# Substitutions in a minibinder against a Myxococcota thioesterase domain

The target is a thioesterase domain-containing protein from Myxococcota, and the sequence shown may be one domain of it. Its binding site comprises the N-terminal segment, the strand that follows, one face of a helix and nearby strand and loop residues.

Target sequence: MPLGMPFRSIQHVYFDDLDALNILHNVRYLLFSERARGELFNALGFRWEDDLATNPDKYHVVAEHQIRYLAPVRGEGELTVEIEPVHLGTSSAILSARVKSMHGDVVHAEGTTRLVRLDPTTNKPCSWSDRFRNAFGPLVRKKA

Starting minibinder, 73 residues: DQTYEASARRNGPDRFTLYLRVDIDGRPYQIVFRIKEDDLDLAADRVAKGVGEEPSDEFKEVVRAAIERAKAQ

Co-folded model of the target and the binder:
């Protein structure tokens, strides 16, 4: 059975994540999403710690973020970050992300991240490995 | 009352990533926590609340054992 979606990462908002108004800095949402994405890739066997020979797909960049801020996070506490693959192309992948309250009753932010795999020799887009396609593809959310 | 398997990876002297895995209707799910260790019992309580479980001694032991194994690596 493929890993169930969405993938959940419980993250803590610390004092230094907050601005002078005791509200979570908007840039921190992207950091939390990046952490959750890395945790998903690790769960699929695509570890950041592995070298390029073992995990060539780690050589990718973020080409685009889209994010909407729906309700501010006030003070320190726990958040649920939900990540779900929504597209897999030849050299690109898109994941959706939602940052929610701990128990999910408030959606604080939502958006997407587009990744592009690069050839480390040329820095041009190149195809994801077959291993990556086989692991990531089955998780892609099907359209209604 | 679901059975959780736990593992952890050490990220620094007092920092860990805890992975909880549970099968629901034959499908595996994984929930990930980042833990800054200063009190493992308190950390285990927070993890239990995060997945909607009671912080029983049994559940706390599952979490604590995973973190201690990661500290030994």
């Amino acid at each position: 059975m493929p890993l169930g979606m969405p993938f959940r990462s419980i993250q803590h908002v610390y004092f230094d994540d907050l601005d002078a108004l005791n509200i979570l800095h908007n840039v921190r949402y992207l950091l939390f999403s990046e952490r959750a994405r890395g945790e998903l890739f690790n769960a699929l066997g695509f570890r950041w710690e592995d070298d390029l020979a073992t995990n060539p797909d780690k050589y990718h960049v973020v080409a685009e973020h889209q994010i909407r801020y729906l309700a501010p996070v006030r003070g320190e506490g726990e958040l649920t970050v939900e990540i779900e693959p929504v597209h897999l192309g030849t050299s690109s992948a898109i994941l959706s992300a939602r940052v929610k309250s701990m128990h999910g009753d408030v959606v604080h932010a939502e958006g997407t991240t587009r990744l592009v795999r690069l050839d480390p020799t040329t820095n041009k887009p190149c195809s994801w490995s077959d291993r990556f396609r086989n692991a990531f593809g089955p998780l892609v959310r099907k359209k209604a | 009352d679901q059975t959780y398997e736990a593992s952890a990876r050490r990220n620094g002297p007092d920092r860990f990533t805890l992975y909880l895995r549970v099968d629901i209707d034959g499908r595996p799910y994984q929930i990930v926590f980042r833990i800054k260790e200063d009190d493992l019992d308190l950390a285990a309580d927070r993890v239990a609340k995060g997945v909607g479980e009671e912080p029983s001694d049994e559940f706390k032991e599952v979490v604590r054992a995973a973190i201690e194994r990661a500290k030994a690596q």

The binder's third strand pairs with the target through backbone hydrogen bonds to target Gly4, Arg8 and Ile10. Around it, binder Arg9, Arg34 and Arg46 form salt bridges with target Glu49, Glu39 and Glu78, respectively.

None of these binders has been made or assayed, so all structures and outcomes are computed. Each round alters the parent sequence, the best design up to that point, and is compared with it.

## 1. Binder Val32 and Arg46

Methionine in place of Val32, together with valine in place of Arg46, is predicted to weaken binding greatly. Val32, on the third strand, rests against target Phe7 and Glu39, while Arg46, on the first helix, pairs with target Glu78. The variant cannot be placed reliably on the target. Crowding and the missing positive charge are both plausible causes, which this round cannot separate.

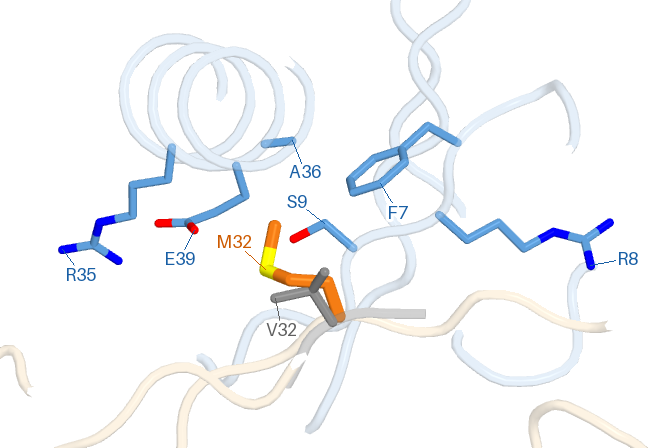
Methionine (new side chain, orange) in place of Val32 (old, gray), with target residues in blue, including Phe7, Arg8 and Glu39. In every panel, a dashed line is a polar contact in that particular model; the text counts only contacts that most of the models share.

## 2. Binder Thr17

Phenylalanine in place of Thr17, on the second strand, is expected to reduce affinity sharply. The threonine only grazes target Glu39, and no dependable complex emerges with phenylalanine. A bulky ring may fit poorly beside that carboxylate.

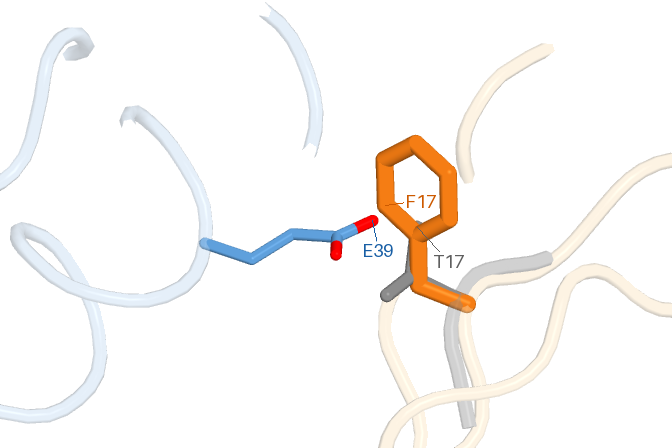
Overlay of phenylalanine in place of Thr17, near target Glu39.

## 3. Binder Pro28

With isoleucine in place of Pro28, the design is predicted to bind far worse. This third-strand proline touches target Met1 and Pro2 and shares a backbone hydrogen bond with target Gly4. The variant's binding mode is uncertain, perhaps because proline's ring helps set the backbone shape here.

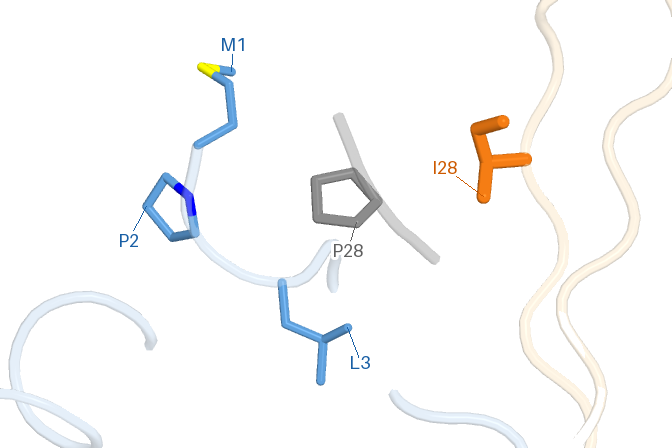
Overlay of isoleucine in place of Pro28, beside target Met1, Pro2 and Leu3.

## 4. Binder Phe33

Isoleucine in place of Phe33 is predicted to diminish binding severely. The third-strand phenylalanine lies against target Ile10, whereas the variant finds no convincing fit. Isoleucine is also nonpolar, so its shorter, branched shape may be the difficulty.

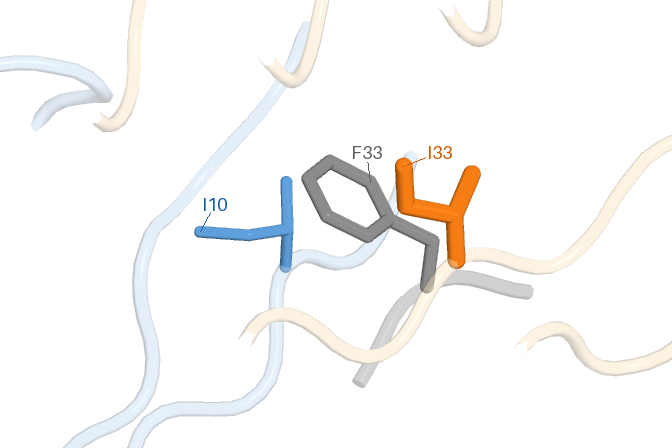
Overlay of isoleucine in place of Phe33, next to target Ile10.

## 5. Binder Tyr29

Leucine in place of Tyr29 makes the design much less likely to bind, by the model. Tyr29, also on the third strand, contacts target Gly4, and the variant's position is unresolved. That modest contact does not explain so large an effect.

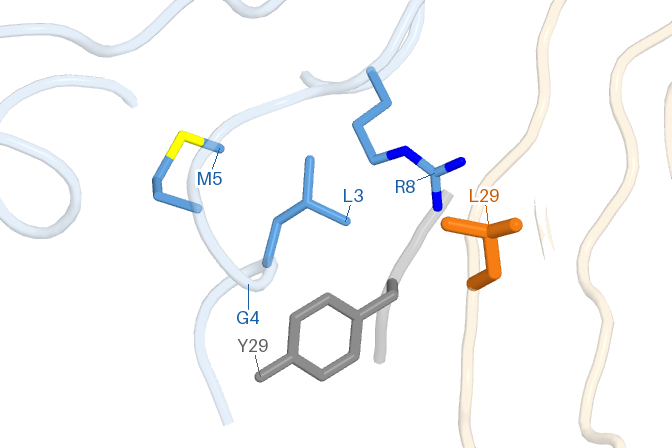
Overlay of leucine in place of Tyr29, with target Leu3, Gly4, Met5 and Arg8.

## 6. Binder Phe33

Glutamine in place of Phe33 is expected to reduce affinity greatly. A polar amide replaces the ring that covers target Ile10, and no trustworthy complex results. Together with round 4, this suggests that both shape and nonpolar character matter here.

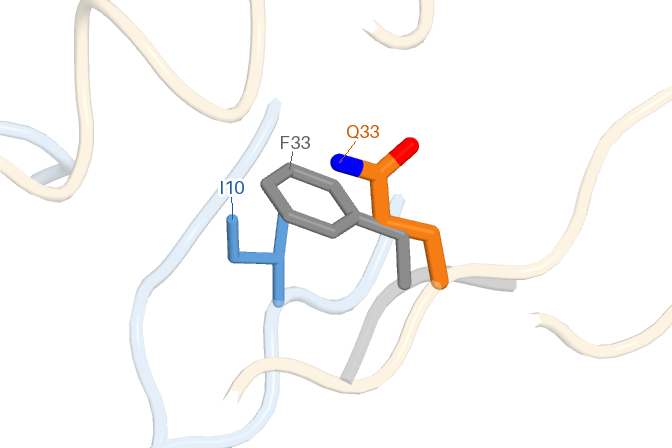
Glutamine in place of Phe33, beside target Ile10.

## 7. Binder Pro28 and Phe33

Phenylalanine in place of Pro28 and leucine in place of Phe33 are together predicted to weaken binding sharply. The original residues meet the target's N-terminus and its Ile10, respectively. The new contacts cannot be determined, and neither substitution can be blamed alone. The starting design remains the parent sequence.

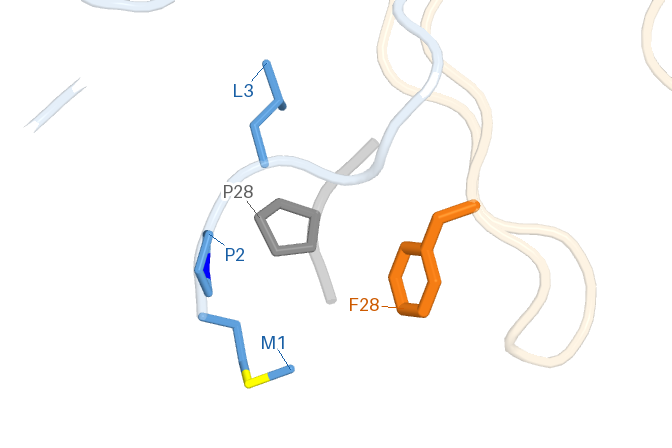
Overlay of phenylalanine in place of Pro28, near target Met1, Pro2 and Leu3.

## 8. Binder Gly50

Valine in place of Gly50, on the first helix, is predicted to boost binding. The glycine backbone hydrogen-bonds to target Arg8, whereas valine leans against target Ile10, probably burying more nonpolar surface. The binder also shifts: its Glu5, Arg9 and Tyr19 gain contacts with target Met1, Asn42 and Phe7, respectively, while its Arg27 leaves the target's N-terminus. Val50 is carried forward.

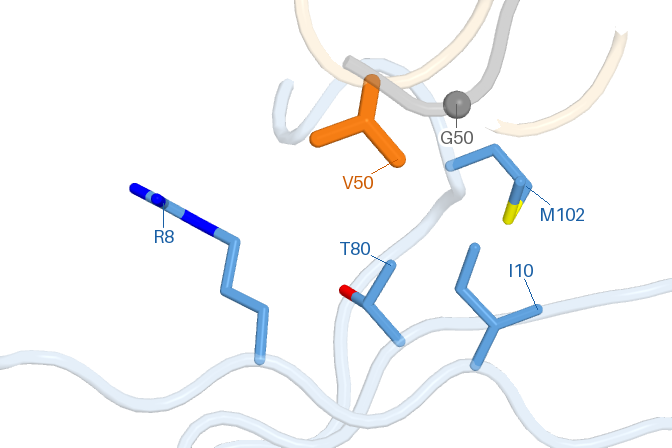
Overlay of valine in place of Gly50, with target Arg8, Ile10, Thr80 and Met102.

## 9. Binder Lys49

With arginine in place of Lys49, the design is predicted to bind much worse. This first-helix lysine lies along target Met102 and His103, and its backbone hydrogen-bonds to the histidine. Arginine keeps the charge yet yields no reliable placement, so its broader tip may not suit this loop.

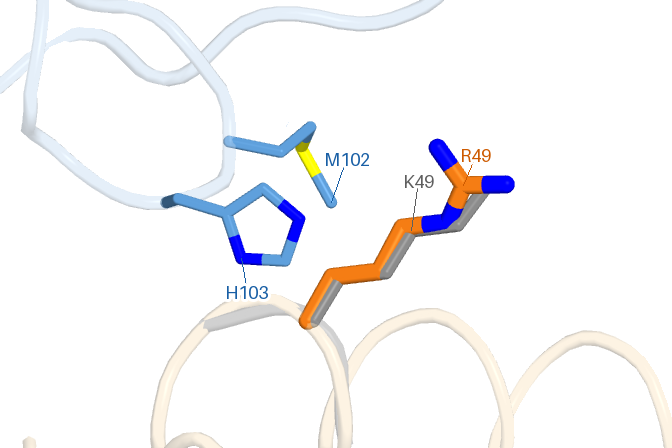
Overlay of arginine in place of Lys49, beside target Met102 and His103.

## 10. Binder Glu5 and Gln30

Threonine in place of Glu5, combined with leucine in place of Gln30, is predicted to diminish binding. On the first strand, threonine loses the glutamate's contact with target Met1. On the third, leucine keeps the backbone pairing with target Arg8 but gives up glutamine's packing against target Leu3 and Gly4 and its hydrogen bond to the latter. Either substitution could be responsible by loosening the hold on the target's N-terminus.

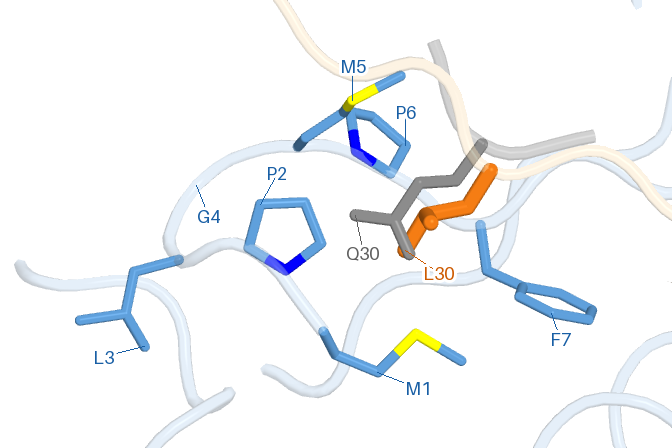
Leucine in place of Gln30, along target Met1 through Phe7.

## 11. Binder Val32

Tyrosine in place of Val32 leaves the design far less likely to bind, by the model. Valine sits against target Phe7, Ser9 and Glu39 while its backbone pairs with target Arg8 and Ile10. The variant has no well-defined binding mode, plausibly because the large ring keeps the strands apart.

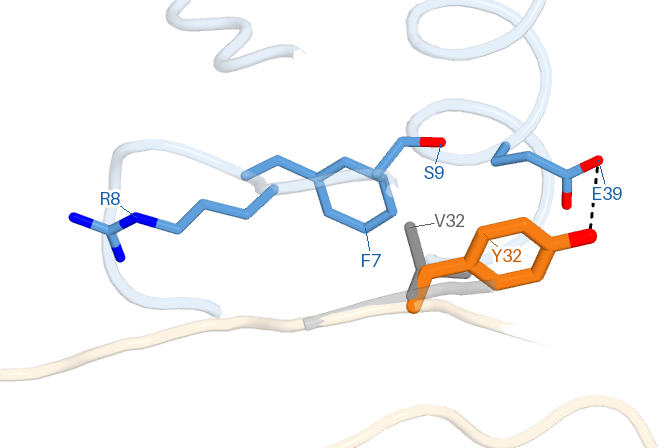
Tyrosine in place of Val32, among target Phe7, Arg8, Ser9 and Glu39.

## 12. Binder Val32

Alanine in place of Val32 is expected to enhance affinity. It no longer touches target Ser9 but preserves the backbone pairing and the contacts with target Phe7 and Glu39. Binder Gln30 now reaches target Phe7, although contacts elsewhere with target Asn42 and His103 are reduced. A small side chain seems to let the strands settle together, which fits the tyrosine result and, less directly, the methionine one. Ala32 joins the parent sequence.

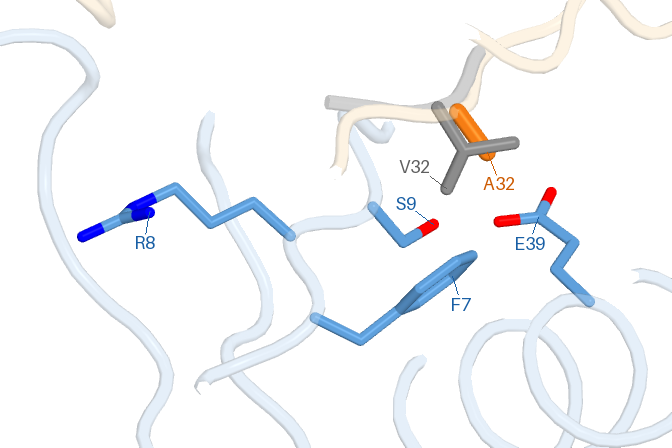
Alanine in place of Val32, among target Phe7, Arg8, Ser9 and Glu39.

## 13. Binder Pro28

Tryptophan in place of Pro28 is predicted to weaken binding. Both residues touch target Gly4, but binder Gln30 stops packing there, while the contacts with target Asn42 and His103 return. These mixed changes give no clear explanation, though proline's backbone constraint may again matter.

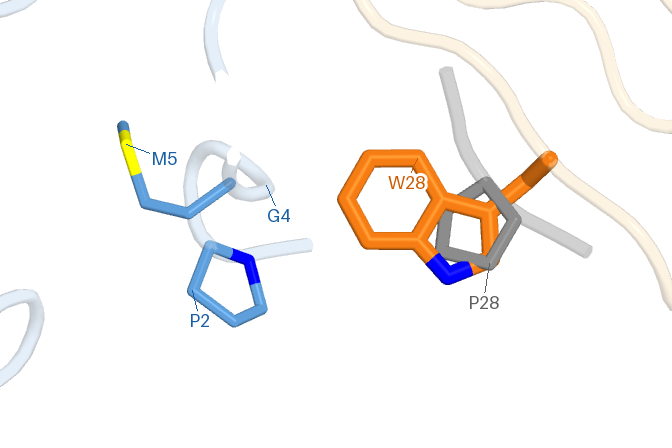
Tryptophan in place of Pro28, near target Pro2, Gly4 and Met5.

## 14. Binder Glu5

Methionine in place of Glu5 leaves predicted binding about the same. Either side chain rests on target Met1, suggesting that this contact does not require a charge. The parent sequence keeps glutamate.

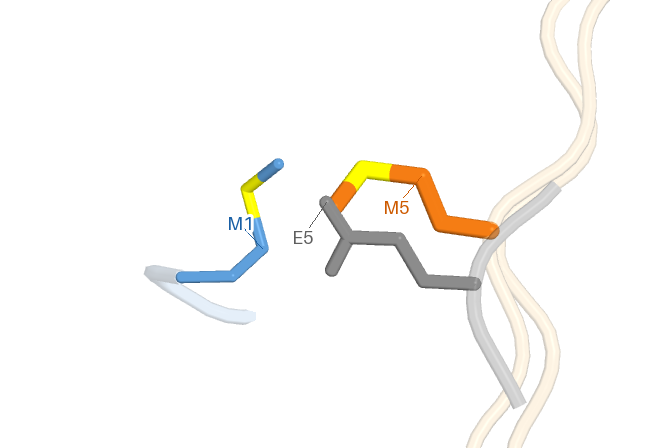
Methionine in place of Glu5, beside target Met1.

## 15. Binder Tyr19

Histidine in place of Tyr19, on the second strand, is expected to reduce affinity. Tyrosine spans Glu39, Asn42 and Ala43 on the target helix and hydrogen-bonds to the asparagine. Histidine touches only target Phe7 and Ala43, so its smaller ring probably covers too little of the helix.

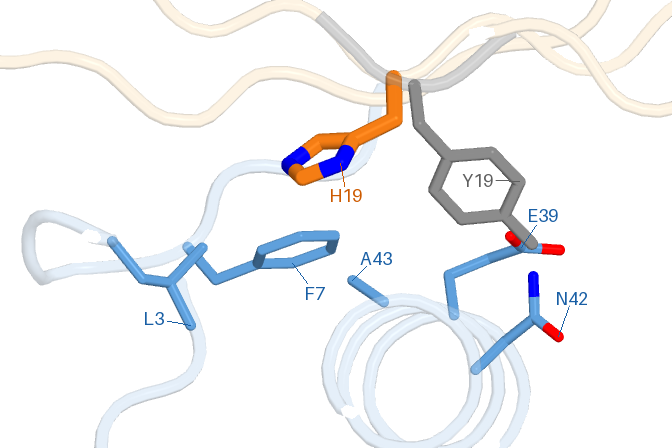
Histidine in place of Tyr19, with target Phe7, Glu39, Asn42 and Ala43.

## 16. Binder Thr3

With isoleucine in place of Thr3, on the first strand, the design is predicted to bind worse. Neither residue makes lasting contact with the target. Other contacts rearrange around target Met1 and the target helix, so the effect appears indirect and its cause is unclear.

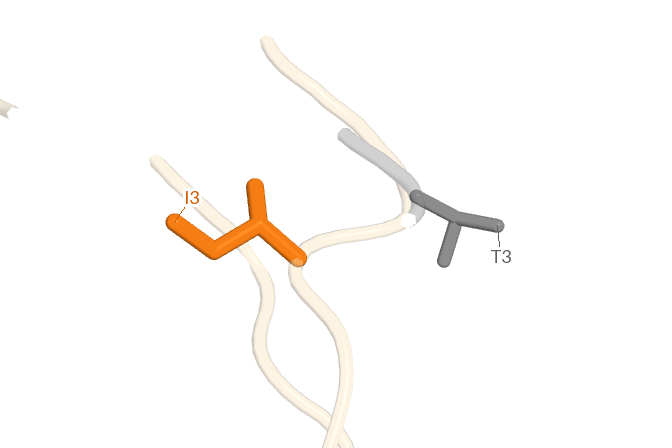
Overlay of isoleucine in place of Thr3, with no target residue close enough to draw.

## 17. Binder Arg9

Glutamine in place of Arg9 has little effect on expected affinity. The first-strand arginine forms a salt bridge with target Glu49 but lies against the positively charged target Arg47. Glutamine instead hydrogen-bonds to target Asn42 and Glu49. Those bonds and the relief of repulsion may offset the lost salt bridge, and Arg9 is retained.

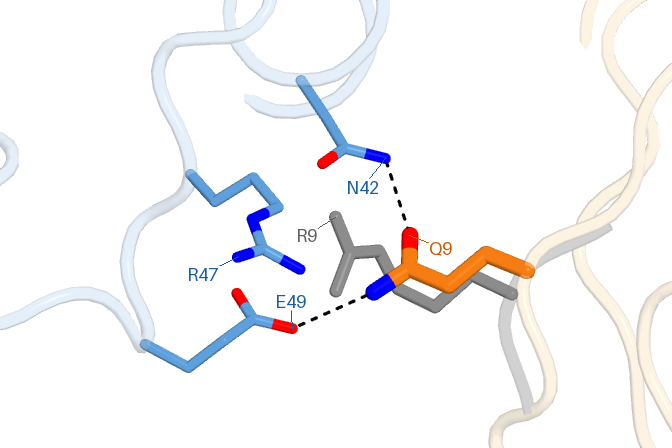
Glutamine in place of Arg9, near target Asn42, Arg47 and Glu49.

## 18. Binder Gln30 and Phe33

Phenylalanine in place of Gln30, together with methionine in place of Phe33, is predicted to strengthen binding greatly. Phe30 keeps the contacts with target Leu3 and Gly4 and the backbone pairing with target Arg8, though not the contact with target Phe7. Met33 takes over the packing against target Ile10, from which binder Val50 withdraws. Binder Glu5 moves to target Pro2, and binder Ser7 meets target Met1.

A flat ring may cover the exposed glycine backbone better than glutamine or leucine. Methionine, long, flexible and nonpolar, may fit where isoleucine, leucine and glutamine seem not to. Neither substitution is tested alone, so the gain belongs to the pair, and both are kept.

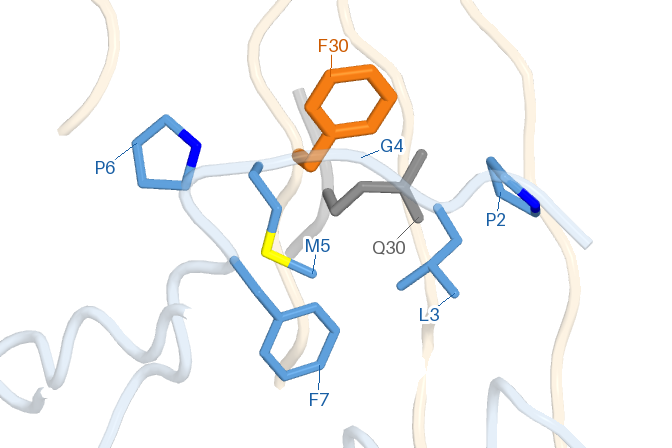
Phenylalanine in place of Gln30, along target Pro2 through Phe7.

## Final design and target preferences

The round 18 design is the best overall. It carries Phe30, Ala32, Met33 and Val50, has a confidently modelled interface and is predicted to bind far better than the starting design.

Final sequence: DQTYEASARRNGPDRFTLYLRVDIDGRPYFIAMRIKEDDLDLAADRVAKVVGEEPSDEFKEVVRAAIERAKAQ

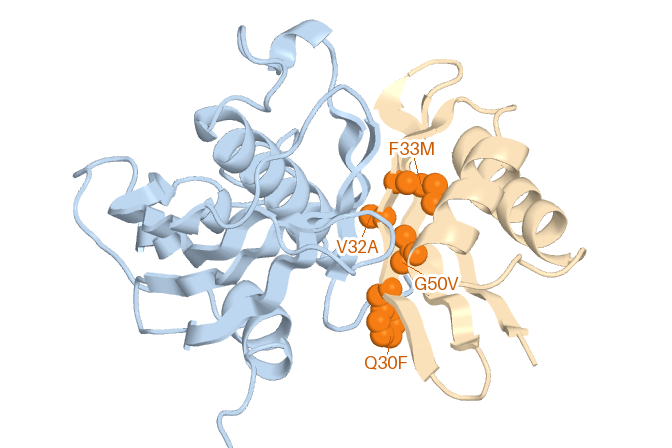
The final complex, with the target pale blue, the binder pale orange and side chains that differ from the start as orange spheres.

The predictions favor a binder strand whose backbone pairs with target Arg8 and Ile10 through positions 30 and 32. They prefer a very small side chain at 32 and, as a pair, phenylalanine at 30 over target Leu3 and Gly4 and methionine at 33 against target Ile10. Around this strand, they favor binder Tyr19 on the target helix, Lys49 against target Met102 and His103, and valine over glycine at 50, although its direct contact does not persist. Binder arginines 9, 34 and 46 keep their salt bridges, though glutamine serves about as well at 9.

The predictions argue against bulky side chains at binder positions 17 and 32, isoleucine or glutamine at 33, histidine at 19 and arginine at 49. They also favor leaving binder Thr3, Pro28 and Tyr29 in place, even though none makes a steady target contact in the final model.